The binder, an antibody Fv, covered a largely helical surface of a PAC domain-containing protein from Hyphomicrobiales. Hydrophobic side chains lay among charged ones on this surface, which extended onto neighbouring strands and a loop.

Target sequence: MPGDKADSDDALGYFMWSITDNRLIMDKITAECHGFAEPVASRGVTIEAILERIDIEMRDAVAKAIFDSITTGVFFDQRYKVNLPDGSKRWVVAKGRAIFDAENTPFLGIGSVRDISLRKDFHFEPRQ

Starting Fv: VH: EVTLKESGPALVKPTQTLTLTCTFSGFSLKLLVMAIGWIRQPPGKALEWLANIKSNDEKFYNPSLKNRLTISKDTSKNQVVLTMTNMDPVDTATYYCARKGLYQYDVWGQGTMVTVSS VL: DIQMTQSPSSLSASVGDRVTITCLASEDASVGPAWYQQKPGKAPKLLIYAASALFSGVPSRFSGSGSGTDYTLTISSLQPEDFATYYCQQDNDGIITFGGGTKVEIK

The predicted pose of the binder on its target:
């Protein structure tokens, strides 16, 4: 039996976003999901650079979710399509939250990213 | 509570330089996802964006006015300063400072009226 | 030169009417526009951001829609406190553009 089905469901990437510096650092999986090369992903990109990779039909909803997360601390949970530089597309689910200091200022965002483009029909479909 | 307040002269003579100060409280200009901006409004006319500044000193200017505008900040005083040179009677307006989130201004000062006349 | 063409420039309507204001951008932006309400002698207030997201505390009779370059602010049932001028605003890579405004008057 091929292990490809089970392995694709378990692949998680991680990110850390310095909200203060607007610098989002990605691991390999997260970078591949958004089409950034390892040197760029390690140095970090702006949140705007992430938004530019999101399909225009979903970008407004993701931008809203980011704003809500950094102003109110609500959990970020978004599903979106990414347009990669090579013209291919990926479906991504991203989850995370902002961390606030004692003065109620957001300074750090942390979370996970999962590529859901290759999921089988048995896959969950919570709010398609 | 986040607040912004504009201060500066109410009257400026033509050719003089206008200096306006935005003093803010309830947040620190430390987040690069945010900015402080200036927007003006001549009496009875539309809003016109002037400039934004971020915490890393990155600056954005209205292209039609950029040769007349300078924006700066003093983070120790929670202040942003706008300077506009060669004032003319057409520059008579209410000048607002506002906090910009990612793409929108979510908190505005009450504005200060500047009249340019001989 | 980026422009936001807002229409109509003014309108008169009765309490309870559905009011629609449009904003046409000369260029696409990364994220949809914001909409502001401004009453005479007061600063603008944010109503809508990212084309359709309702800002905190804004009544649900306000809604935004549209995509690309064509956007609409709708007031589903006009109330007496909604008499104001409305502005759309776009952010194109840090360059900010406002529409010309739409004055809403009660008849």
């Amino acid at each position: 039996m091929p292990g490809d089905k089970a392995d694709s469901d378990d692949a998680l990437g991680y990110f850390m976003w310095s909200i203060t510096d607007n610098r989002l650092i990605m691991d390999k999986i997260t970078a591949e999901c958004h089409g950034f090369a390892e040197p760029v992903a390690s140095r970090g990109v702006t949140i705007e650079a992430i938004l530019e990779r999101i399909d225009i039909e979903m970008r407004d909803a993701v931008a809203k979710a980011i704003f809500d997360s950094i102003t109110t601390g609500v959990f970020f949970d978004q599903r979106y399509k990414v347009n990669l530089p090579d013209g291919s597309k990926r479906w991504v689910v991203a989850k995370g939250r902002a961390i606030f200091d004692a003065e109620n200022t957001p300074f750090l965002g942390i979370g996970s990213v999962r590529d859901i483009s290759l999921r089988k029909d048995f896959h969950f479909e919570p709010r398609q | 509570e986040v607040t912004l307040k504009e201060s500066g002269p109410a009257l400026v003579k033509p050719t003089q330089t206008l200096t306006l100060t935005c003093t803010f409280s309830g947040f620190s200009l430390k987040l690069l996802v945010m900015a402080i901006g200036w927007i003006r409004q001549p009496p009875g006319k539309a809003l016109e964006w002037l400039a934004n500044i971020k915490s890393n000193d990155e600056k954005f200017y209205n292209p039609s006015l950029k040769n007349r505008l300078t924006i700066s900040k003093d983070t120790s005083k929670n202040q942003v300063v706008l300077t506009m040179t060669n004032m003319d009677p057409v520059d008579t307006a209410t000048y607002y400072c506002a906090r910009k989130g990612l793409y929108q201004y979510d908190v505005w000062g009450q504005g200060t009226m500047v009249t340019v006349s001989s | 030169d980026i422009q936001m063409t807002q229409s109509p420039s003014s309108l008169s309507a009765s309490v309870g009417d559905r009011v629609t204001i449009t904003c046409l951008a000369s260029e696409d932006a990364s994220v949809g526009p914001a909409w502001y309400q401004q009453k005479p002698g007061k600063a603008p207030k944010l109503l809508i951001y990212a084309a359709s997201a309702l800002f905190s505390g804004v009544p649900s009779r306000f809604s935004g829609s549209g995509s690309g370059t064509d956007y609409t602010l709708t007031i589903s049932s006009l109330q007496p406190e909604d008499f104001a001028t409305y502005y759309c605003q776009q952010d194109n890579d840090g360059i900010i553009t406002f529409g010309g405004g739409t004055k809403v008057e009660i008849k």

All structures and outcomes described here were computed from models of the interface, and none was measured. Binder residues are marked HC (heavy chain) or LC (light chain) and numbered sequentially along each chain; unmarked residues belong to the target.

## Round 1: LC S30L + LC D93K

LC S30, in CDR-L1, hydrogen-bonded to E52 and made a backbone hydrogen bond with R59, while LC D93, in CDR-L3, lay near the like-charged E52. Relative to the starting design, the pair made a far better predicted binder, which became the current lead.

LC L30 rested against E48, L51, E52 and R59, whereas LC K93 found no steady partner. Elsewhere, HC L102 gained contact with F67 and I70, and HC Y103 hydrogen-bonded to E48. Added nonpolar packing and relief of charge repulsion may both have helped, but their effects were not separated.

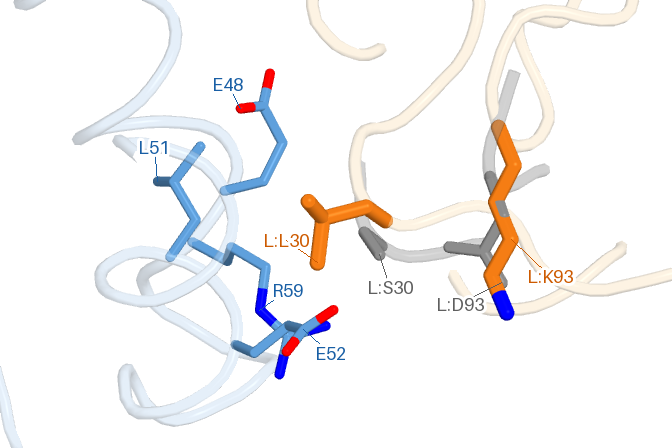
LC S30L + LC D93K, with old side chains in gray, new ones in orange and target residues E48, L51, E52 and R59 in blue. Here and below, any dashes link polar atoms that lie close in one sampled model; the description keeps to bonds found in a majority of the models.

## Round 2: LC S52H

LC S52, in CDR-L2, hydrogen-bonded to R127. With histidine there, the modelled association deteriorated, and serine was retained.

The ring touched Q128 instead, and the HC contacts with I70 and E48 gained in round 1 lapsed. Trading a hydrogen bond for packing at the target's terminus was probably unfavorable.

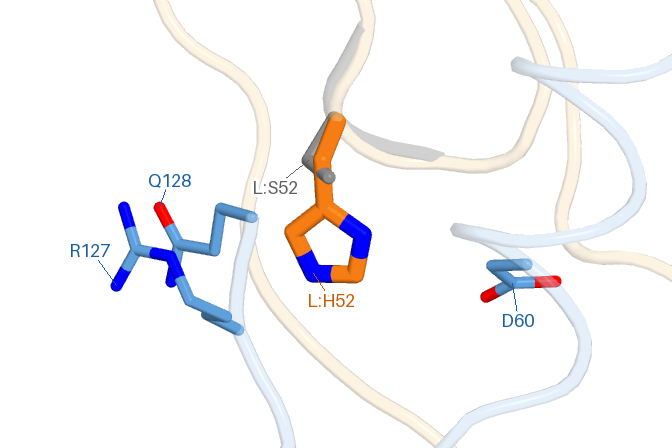
LC S52H with target residues D60, R127 and Q128.

## Round 3: HC V33M

HC V33, in CDR-H1, lay against N22. The methionine variant was dropped, as it was predicted to bind far worse.

Methionine reached W17, I47 and I70 as well as N22, but HC L102 lost I70 and HC Y103 lost its hydrogen bond to E48. The longer side chain may have crowded CDR-H3, offsetting its own added contacts.

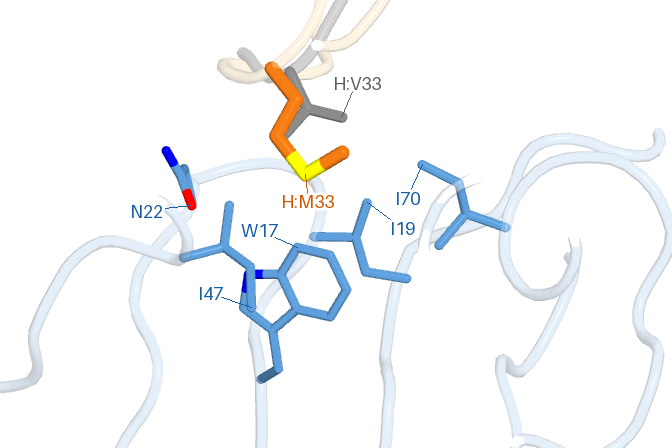
HC V33M with target residues W17, N22, I47 and I70.

## Round 4: LC Y49R

The framework residue LC Y49 lay against K64 and F67 and hydrogen-bonded to D68. The call for arginine was that predicted binding fell sharply, so the lead stood.

Arginine could not be placed reliably, leaving its contacts unknown. A positive charge beside K64 was a plausible liability.

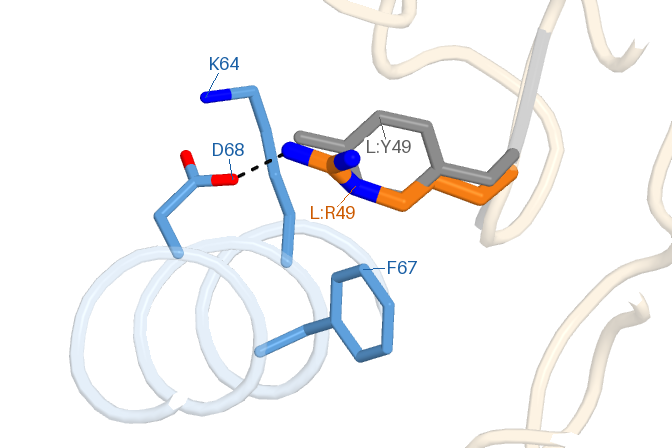
LC Y49R with target residues K64, F67 and D68.

## Round 5: HC Y103F + LC A53S

HC Y103, in CDR-H3, contacted E48 and L51 and hydrogen-bonded to E48; LC A53, in CDR-L2, touched K64. When the pair was evaluated, the resulting binder was predicted to be about as tight as the current lead and was not adopted.

Both new residues kept the same neighbours, although phenylalanine gave up the hydrogen bond. HC K30 gained contact with T105, and HC L31 with T20. The substitutions could have been individually neutral or could have cancelled.

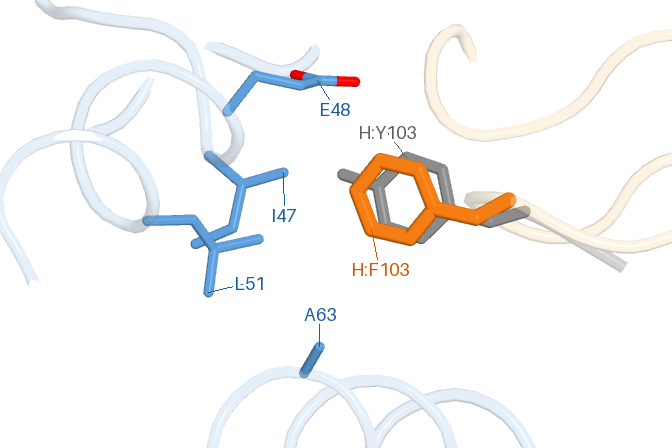
HC Y103F with target residues I47, E48, L51 and A63.

## Round 6: HC Y103F

This substitution alone removed the hydroxyl from the ring that touched E48 and L51. Relative to the current lead, it made a better predicted binder and was carried forward.

HC F103 kept both neighbours without the hydrogen bond, and HC L31 again reached T20. The bond to E48 may not have repaid the cost of stripping water from the polar groups. By comparison, LC A53S appeared to have cancelled this gain in round 5.

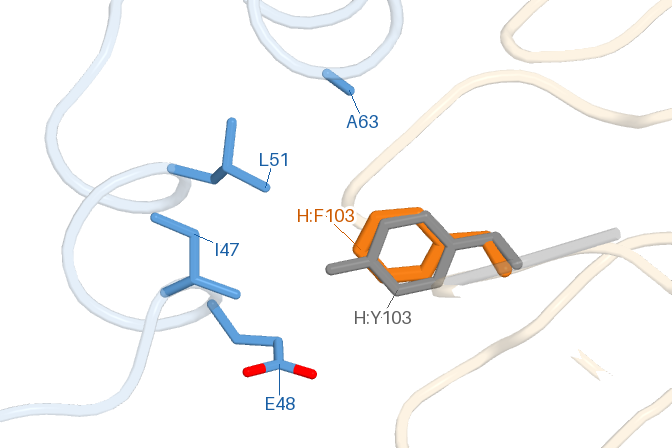
HC Y103F among target residues I47, E48, L51 and A63.

## Round 7: HC L102V + LC Y49L

HC L102, in CDR-H3, sat against I66, F67 and I70, while LC Y49 engaged K64, F67 and D68. With both substitutions, the computed association deteriorated greatly, and the pair was rejected.

HC V102 left the hydrophobic patch and only grazed E48. LC L49 kept just F67, which LC F55 now also touched. Valine was probably too short for the patch, although this round could not apportion the loss.

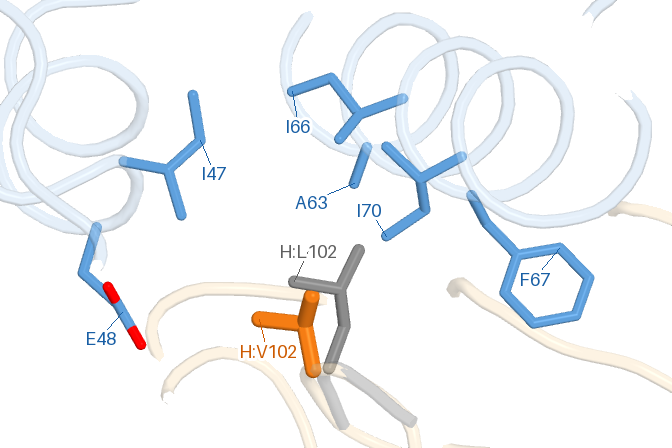
HC L102V with target residues E48, I66, F67 and I70.

## Round 8: HC L31W + LC L30Y

HC L31, in CDR-H1, nestled among I19, T20, T105 and P106. LC L30 contacted E48, L51, E52 and R59, with a backbone hydrogen bond to R59. The double variant was discarded, being expected to bind far worse.

Neither aromatic residue had a dependable position in the model. One or both may have been too bulky for a site that accommodated leucine.

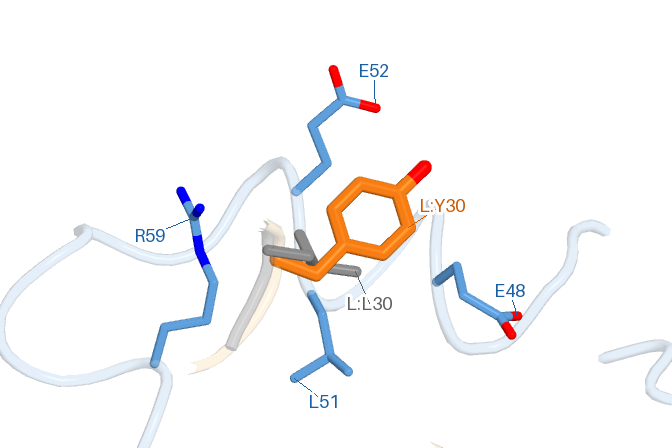
LC L30Y with target residues E48, L51, E52 and R59.

## Round 9: HC G101L

HC G101, in CDR-H3, made only marginal contact with F67. For leucine, the call was that predicted binding rose, and this variant became the current lead.

HC L101 met both F67 and I70. LC F55 also gained contact with F67, while HC D106 lost it. Leucine probably covered hydrophobic helix surface that glycine had left open.

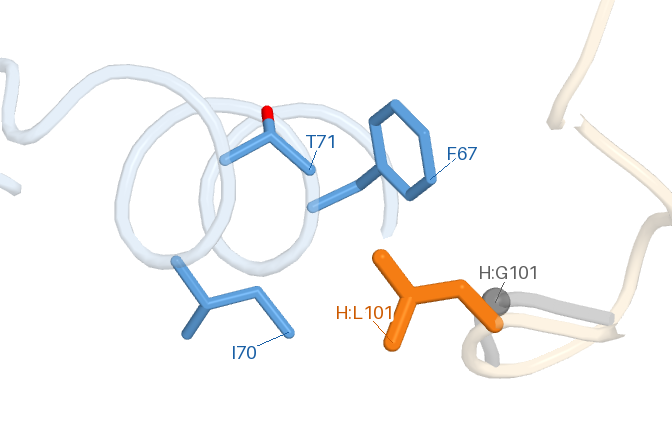
HC G101L with target residues F67, I70 and T71.

## Round 10: LC A53M

LC A53 touched K64. Methionine was evaluated in its place, and the resulting binder was modelled as looser than the current lead, so alanine stayed.

LC M53 kept K64 and added A61, so the contacts did not explain the decline. Together with the serine result, this suggested a preference for a small, nonpolar side chain.

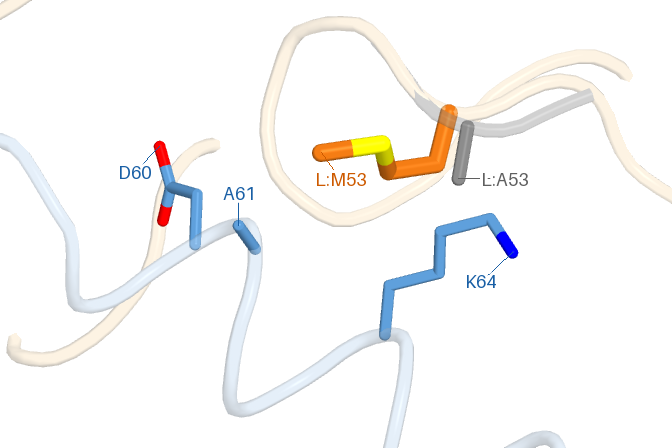
LC A53M with target residues D60, A61 and K64.

## Round 11: HC K30D

HC K30, in CDR-H1, formed salt bridges with D101 and E103 and touched T105. Relative to the current lead, aspartate made a roughly equivalent predicted binder and was not carried forward.

HC D30 merely brushed T20 and T105. The lost salt bridges may have contributed little, as is common for ion pairs exposed to water.

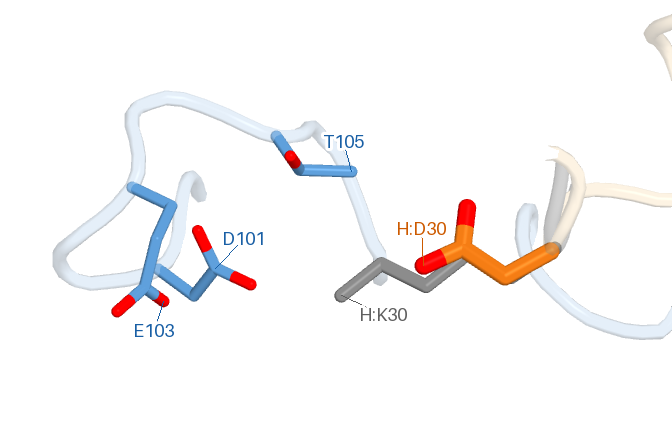
HC K30D with target residues D101, E103 and T105.

## Round 12: LC Y49L

LC Y49 still contacted K64 and F67 and hydrogen-bonded to D68. With leucine there, the predicted association seemed to hold, and the lead was unchanged.

LC L49 kept K64 and F67, suggesting that this packing mattered more than the hydrogen bond. That pointed to HC L102V as the main liability in round 7, although the lead had since acquired HC G101L.

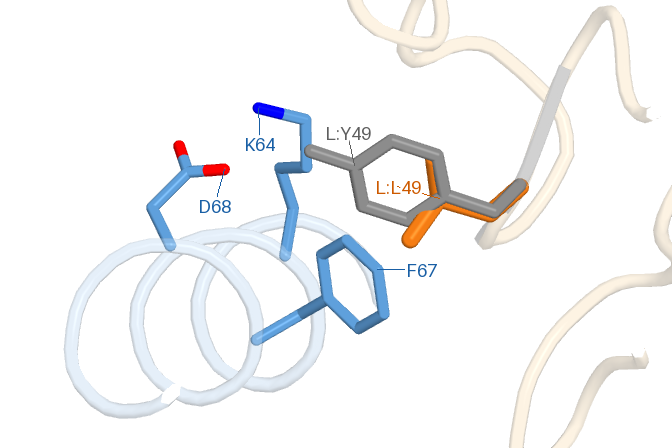
LC Y49L with target residues K64, F67 and D68.

## Round 13: HC K30T

Threonine replaced the lysine that paired with D101 and E103 and lay against T105. The variant brought no clear gain or loss in predicted binding, and lysine was retained.

Like aspartate, HC T30 only skimmed T20 and T105, supporting the inference that the salt bridges were dispensable.

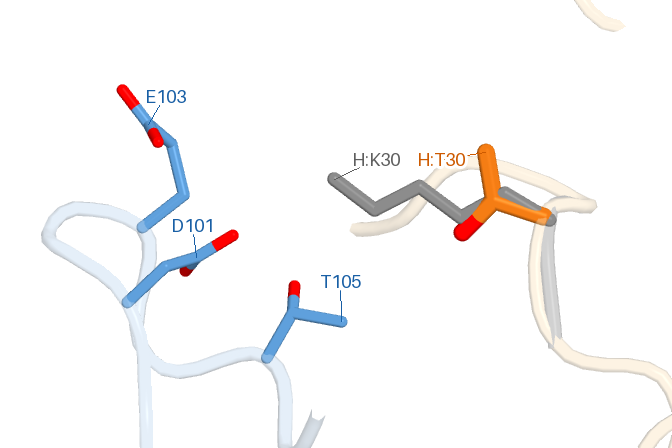
HC K30T with target residues D101, E103 and T105.

## Round 14: LC L30W

LC L30 lay against E48, L51, E52 and R59. The call for tryptophan was that computed binding went down, so leucine stayed.

LC W30 kept E48, E52 and the backbone hydrogen bond to R59, but lost the packing against L51 and R59. The broad, rigid ring probably could not reach where branched leucine did.

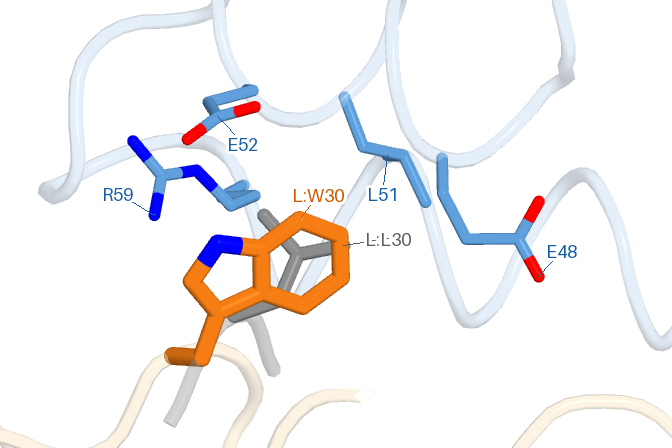
LC L30W with target residues E48, L51, E52 and R59.

## Round 15: LC Y49S + LC F55W

LC Y49 engaged K64, F67 and D68, and LC F55, in CDR-L2, also touched F67. On evaluation, the pair gave a looser predicted binder than the current lead and was set aside.

LC S49 scarcely reached K64, while LC W55 kept F67. Lost packing at LC position 49 was a plausible cause, but neither substitution was tested alone.

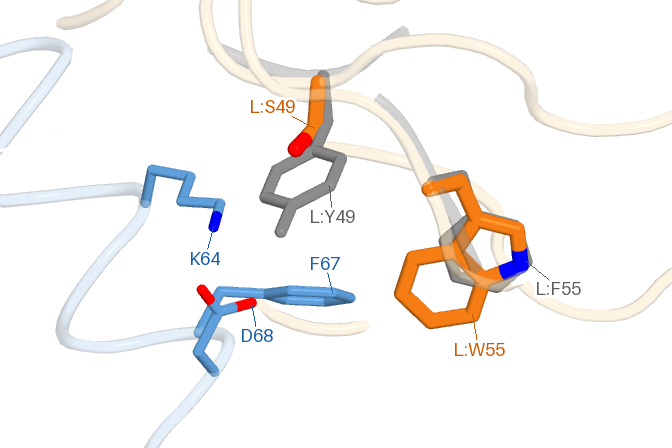
LC Y49S + LC F55W with target residues K64, F67 and D68.

## The resulting design and the target's preferences

The best design carried LC S30L + LC D93K + HC Y103F + HC G101L and was predicted to bind far better than the start, with a confidently modelled interface.

Final Fv: VH: EVTLKESGPALVKPTQTLTLTCTFSGFSLKLLVMAIGWIRQPPGKALEWLANIKSNDEKFYNPSLKNRLTISKDTSKNQVVLTMTNMDPVDTATYYCARKLLFQYDVWGQGTMVTVSS VL: DIQMTQSPSSLSASVGDRVTITCLASEDALVGPAWYQQKPGKAPKLLIYAASALFSGVPSRFSGSGSGTDYTLTISSLQPEDFATYYCQQDNKGIITFGGGTKVEIK

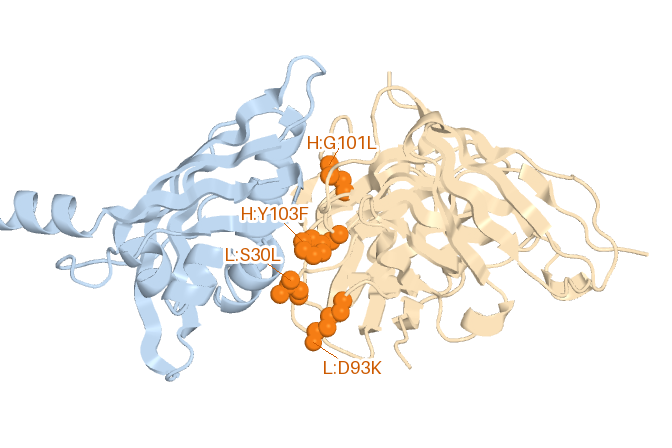
The whole final complex, with the target pale blue, the binder pale orange and side chains that differ from the start as orange spheres.

The predictions favored nonpolar coverage of the target's helices: leucines at HC 101 and HC 102 over the I66, F67 and I70 patch, and phenylalanine at HC 103 against E48 and L51. Near E52 they favored leucine at LC 30 with lysine replacing aspartate at LC 93, a benefit seen only as a pair. Tyrosine or leucine served at LC 49 against K64 and F67. HC L31 and HC L32 held the region around T20, the latter through a backbone hydrogen bond, while HC 30 tolerated positive, negative and neutral side chains.

The predictions disfavored extra bulk at HC 33, LC 30, LC 52 and LC 53, arginine at LC 49, and probably a shorter side chain at HC 102. Overall, they rewarded hydrophobic side chains sized to their sites more consistently than hydrogen bonds or salt bridges.